The starting design is a 69-residue minibinder that lays its second helix and first strand against a MaoC-like domain-containing protein from Bosea.

Target: MVMTKPDTQRGLALADTVDGWRVPFVIGQELTAEIAFTPQSVRAFATLTNDTNPLHHDAAQAANTRFGGLIASGTQTTGLLLGSLANHIFPDNASLGLGCSFQLKKAVPADAIMTARWIVRTITPKPSLSGVIMTLDGGLLGETGVAFVEATATIAVMPHEALRRDRNRGAA

Starting design: SEQKKKQRAEFLRLASILINEAKGLSFAEQMLILHKIFSLFDLFSEPGDSLFVEMIRTDKGWKWKIEVN

The strand pairs with the target's backbone between Leu98 and Leu104. The helix rests Phe38 on the target's Gly74, Thr75, Thr78 and Leu104, and faces its Asp51 and His56. All structures and binding effects here are model predictions, and experiments might show otherwise. Each variant is compared with the incumbent, the best design so far. Substituted residues are always the binder's.

With tyrosine in place of Phe38 and methionine in place of Phe44, predicted binding moves neither up nor down. The tyrosine retains most of the packing and hydrogen-bonds to the target's Thr78, while the methionine makes no steady contact. Packing lost elsewhere may offset the new bond.

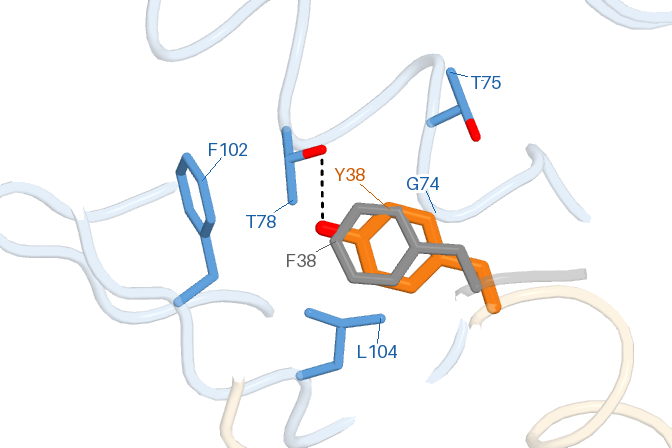
Tyrosine (orange) in place of Phe38 (gray), with target residues Gly74, Thr75, Thr78, Phe102 and Leu104 (blue). Here and below, any dashes link polar atoms that lie close in one sampled model; only those that persist from model to model count as bonds in the text.

The variant bearing glutamate in place of Leu12 is predicted to engage the target about as tightly as the incumbent. Neither side chain at this first-helix position makes steady contact, and the starting design stays.

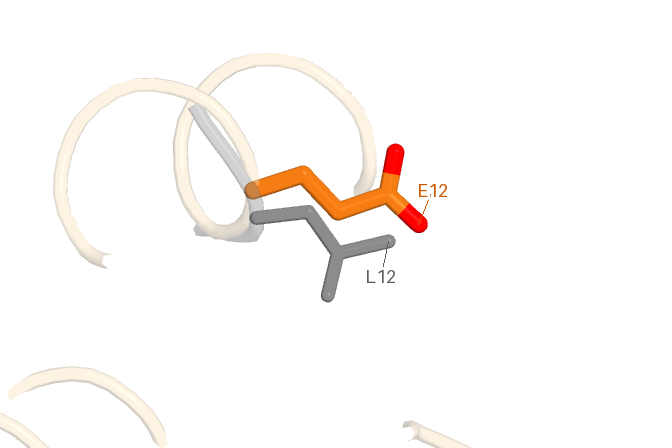
Glutamate in place of Leu12, with no target residue close enough to draw.

For aspartate in place of His35 and asparagine in place of Leu43, the computed call is favorable. Asp35 keeps a hydrogen bond to the target's Thr75, loses that to the Thr49 backbone, and packs against Asp51 despite their like charge. Asn43 only grazes the target's Asn53, to which the binder's Ser39 now bonds. A more polar helix face may suit this patch, but neither substitution can be credited alone. Both carry forward.

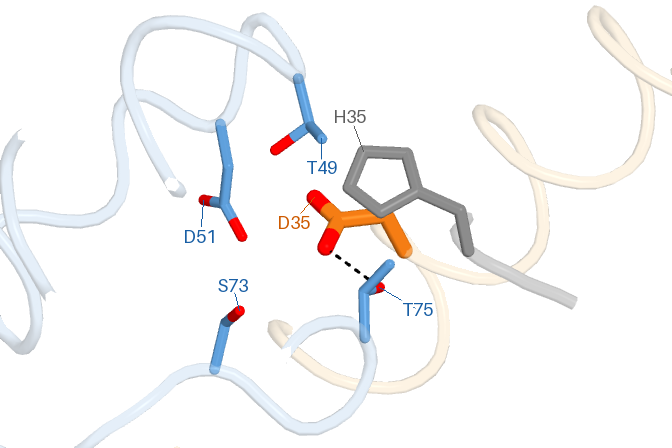
Aspartate in place of His35, with target residues Thr49, Asp51, Ser73 and Thr75.

Aspartate in place of Ser39 produces tighter predicted binding and is kept. The serine hydrogen-bonds to the target's Asn53; the aspartate also bonds to His56 and packs on Asn53. A carboxylate can accept hydrogen bonds from both side chains, which plausibly outweighs repulsion from the target's nearby Asp51.

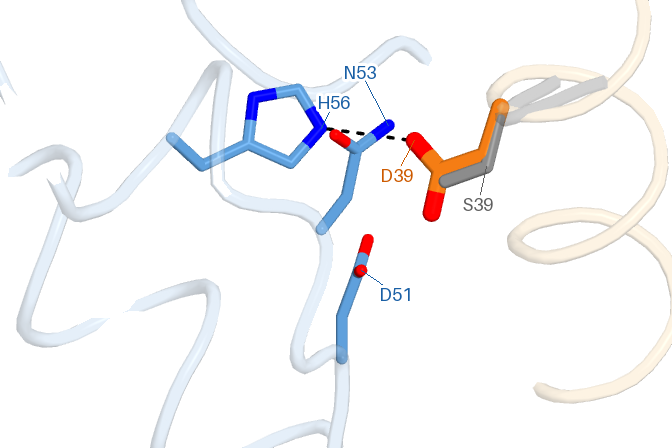
Aspartate in place of Ser39, with target residues Asp51, Asn53 and His56.

With tyrosine in place of Leu51 and isoleucine in place of Arg57, modelled binding drops sharply. Both strand positions keep their backbone pairing, and the tyrosine packs on the target's Leu104, but the arginine's hydrogen bond to the target's Gly97 backbone disappears. These modest changes do not explain so large a drop, and either substitution could be responsible.

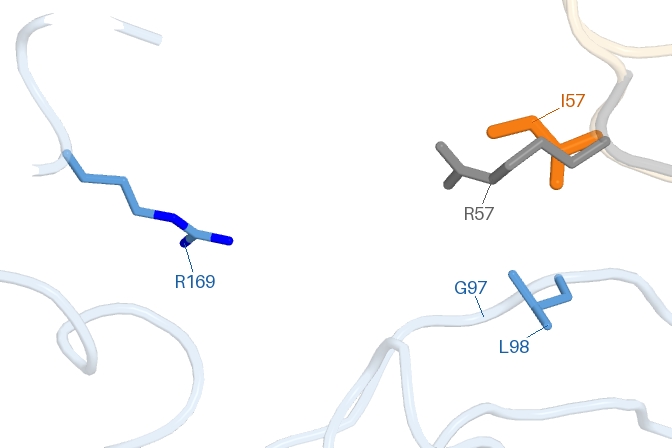
Isoleucine in place of Arg57, with target residues Gly97, Leu98 and Arg169.

The variant bearing glutamate in place of Ile19 is predicted to bind far more tightly, and becomes the incumbent. Neither residue steadily touches the target, although the binder's Trp62 now packs on the target's Leu98. The effect is presumably indirect, perhaps through how the first helix settles within the fold.

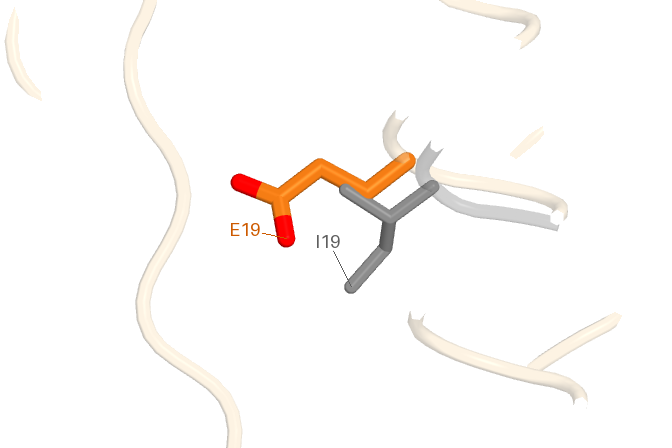
Glutamate in place of Ile19, with no target residue within drawing range.

For leucine in place of Asp42 and valine in place of Leu51, the model's verdict is neutral. The aspartate packs only on the target's Ile71, whereas the leucine also reaches its hydrophobic Leu55 and Phe67 and bonds through the backbone to Arg66. The valine keeps the strand pairing and packs on the target's Leu104. The added contacts bring no net gain, and the pair is dropped.

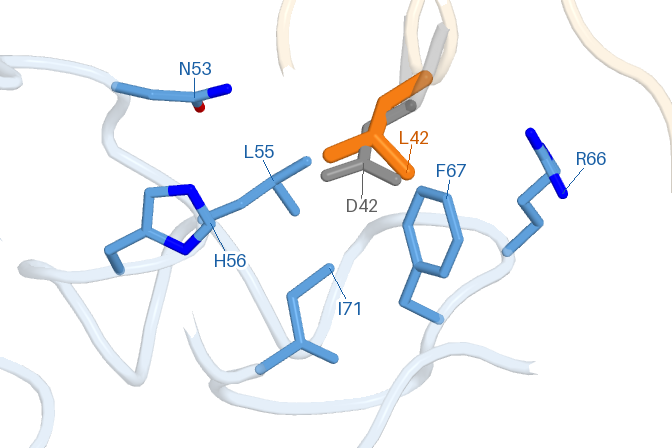
Leucine in place of Asp42, with target residues Asn53, Leu55, His56, Arg66, Phe67 and Ile71.

Leucine in place of Met55 leaves predicted binding essentially unaltered. Both pair with the target's Cys100 through the backbone, which a similarly sized side chain is unlikely to disturb.

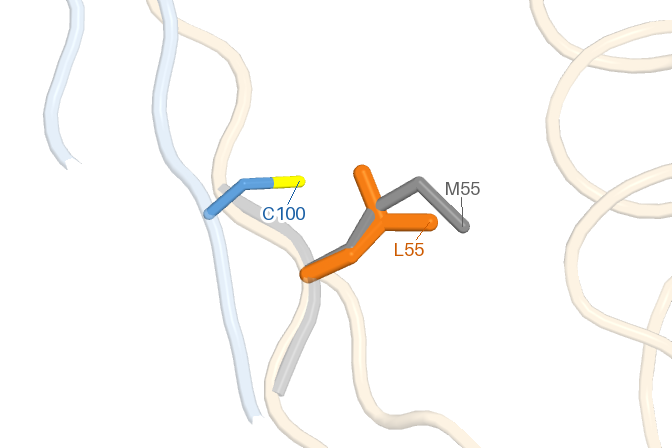
Leucine in place of Met55, with the target's Cys100.

With asparagine in place of Glu46, computed binding holds level. Either loop residue only brushes the target's Arg66, so the negative charge apparently contributes little.

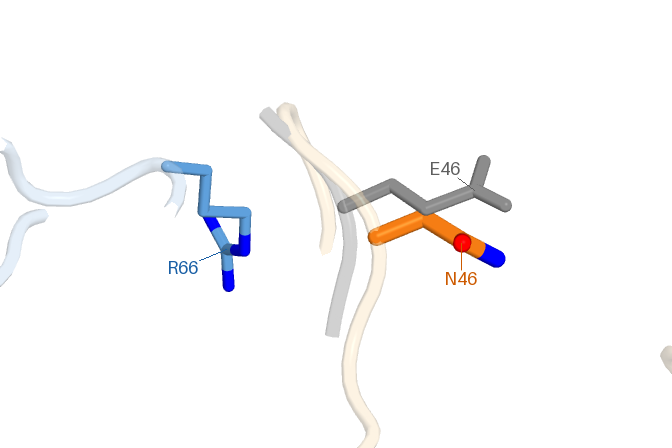
Asparagine in place of Glu46, with the target's Arg66.

The variant bearing serine in place of Asp49 and glutamate in place of Arg57 is predicted to bind far less tightly. The model cannot place it reliably, so its contacts are unknown. In the incumbent, Asp49 lies at the fringe of the interface, while Arg57 engages the target's Gly97 and Leu98. Charge reversal is the likelier cause, since glutamate cannot donate a hydrogen bond to a backbone carbonyl, but it is not tested alone.

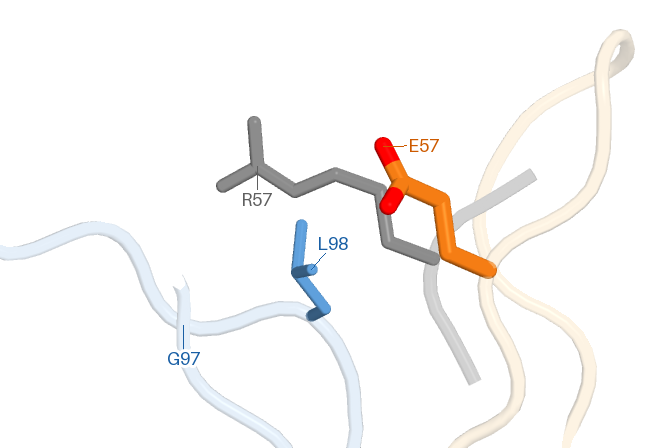
Glutamate in place of Arg57, laid onto the incumbent's pose, with target residues Gly97 and Leu98.

For phenylalanine in place of Met55, the prediction is unfavorable. Backbone pairing with the target's Cys100 persists, so the contacts give no clear reason. Because leucine is tolerated, the rigid, bulkier ring may simply fit poorly.

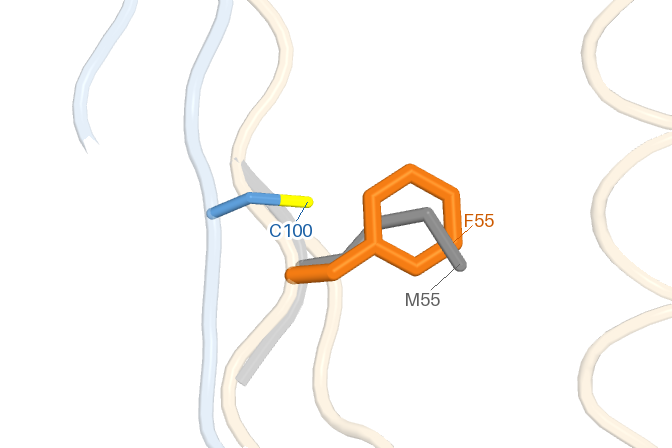
Phenylalanine in place of Met55, with the target's Cys100.

Serine in place of Asn69 yields much the same modelled binding. This last residue of the second strand only skims the target's Gln103 in either form.

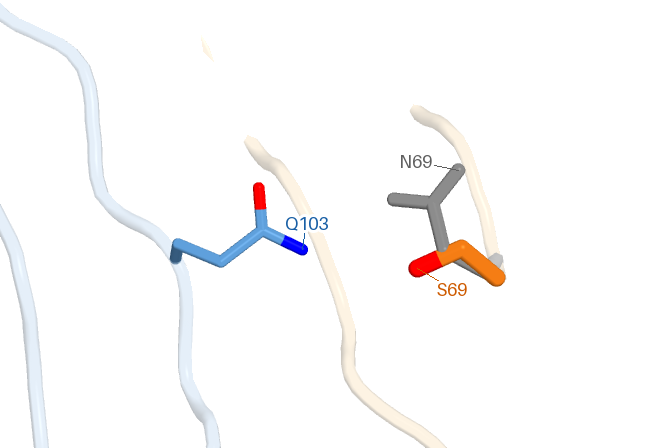
Serine in place of Asn69, with the target's Gln103.

With lysine in place of Ser50 and leucine in place of Arg57, predicted binding neither rises nor falls. The lysine packs on the target's Lys105 but gives up the serine's hydrogen bond to Gln103. The leucine retains pairing and packing with the target's Leu98 without the bond to Gly97. Arginine is therefore not indispensable, though new packing by the binder's Leu51 and Trp62 may compensate. The incumbent stays.

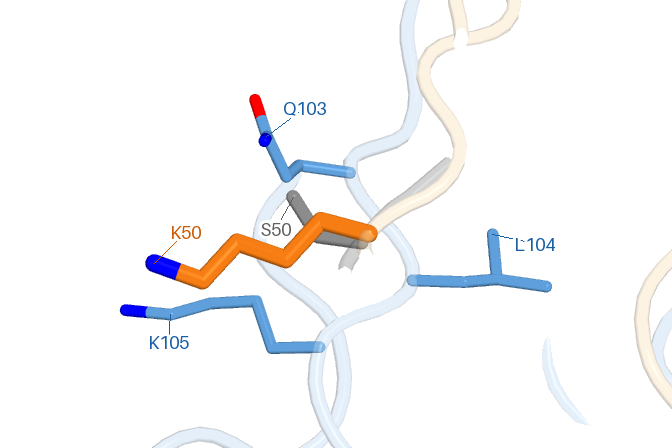
Lysine in place of Ser50, with target residues Gln103, Leu104 and Lys105.

The variant bearing glutamate in place of Gly24 is expected to engage the target more tightly, and is adopted. The position makes no steady contact before or after; elsewhere, packing on the target's Cys100 appears while some on Thr49 and Thr75 is lost. Glutamate favors helices more than glycine does and may steady the first helix.

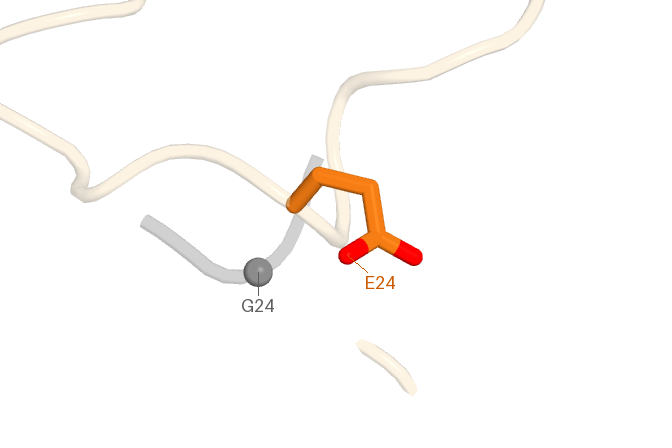
Glutamate in place of Gly24, with the earlier binder laid onto the new pose and no target residue near enough to draw.

For phenylalanine in place of Asn69, the computed effect is neutral. The asparagine, which in this incumbent hydrogen-bonds to the target's Gln103, gives way to a ring that packs on it, apparently an even trade.

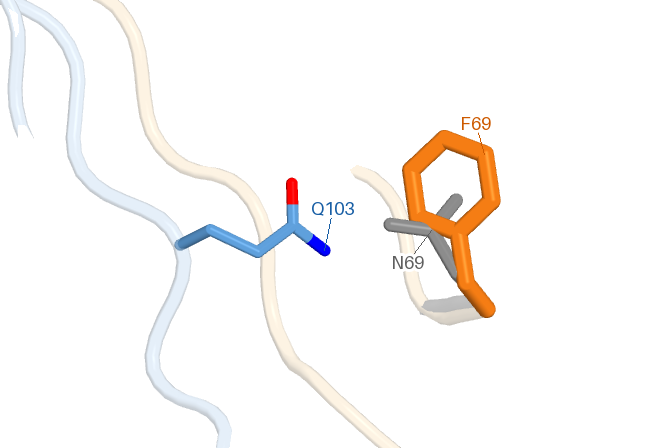
Phenylalanine in place of Asn69, with the target's Gln103.

The best design overall carries Glu19, Glu24, Asp35, Asp39 and Asn43. It is predicted to bind far better than the starting design, through a confidently modelled interface.

Final design: SEQKKKQRAEFLRLASILENEAKELSFAEQMLILDKIFDLFDNFSEPGDSLFVEMIRTDKGWKWKIEVN

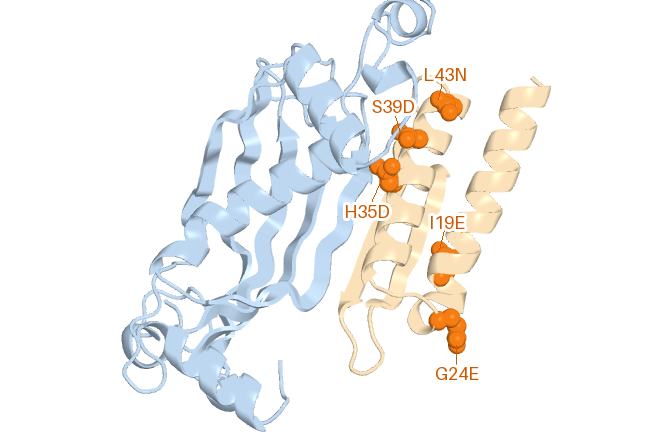
The final complex, with the target pale blue, the binder pale orange and the side chains that differ from the start as orange spheres.

The predictions favor a binder whose strand pairs, through positions 51, 53, 55 and 57, with the target's Leu104, Phe102, Cys100 and Leu98. Position 55 suits methionine or leucine over phenylalanine. Arginine is a sound choice at 57, with leucine tolerated in one combination. The pairings to avoid are Tyr51 with Ile57 and Ser49 with Glu57.

On the second helix, the favored design holds an aromatic ring at 38 against the target's Gly74, Thr75 and Leu104. Polar side chains at 35, 39 and 43 bond to the target's Thr75, Asn53 and His56, with the clearest evidence for aspartate at 39. Away from the interface, glutamate is favored at 19 and 24, while the changes tried at 12, 46 and 69 make little predicted difference.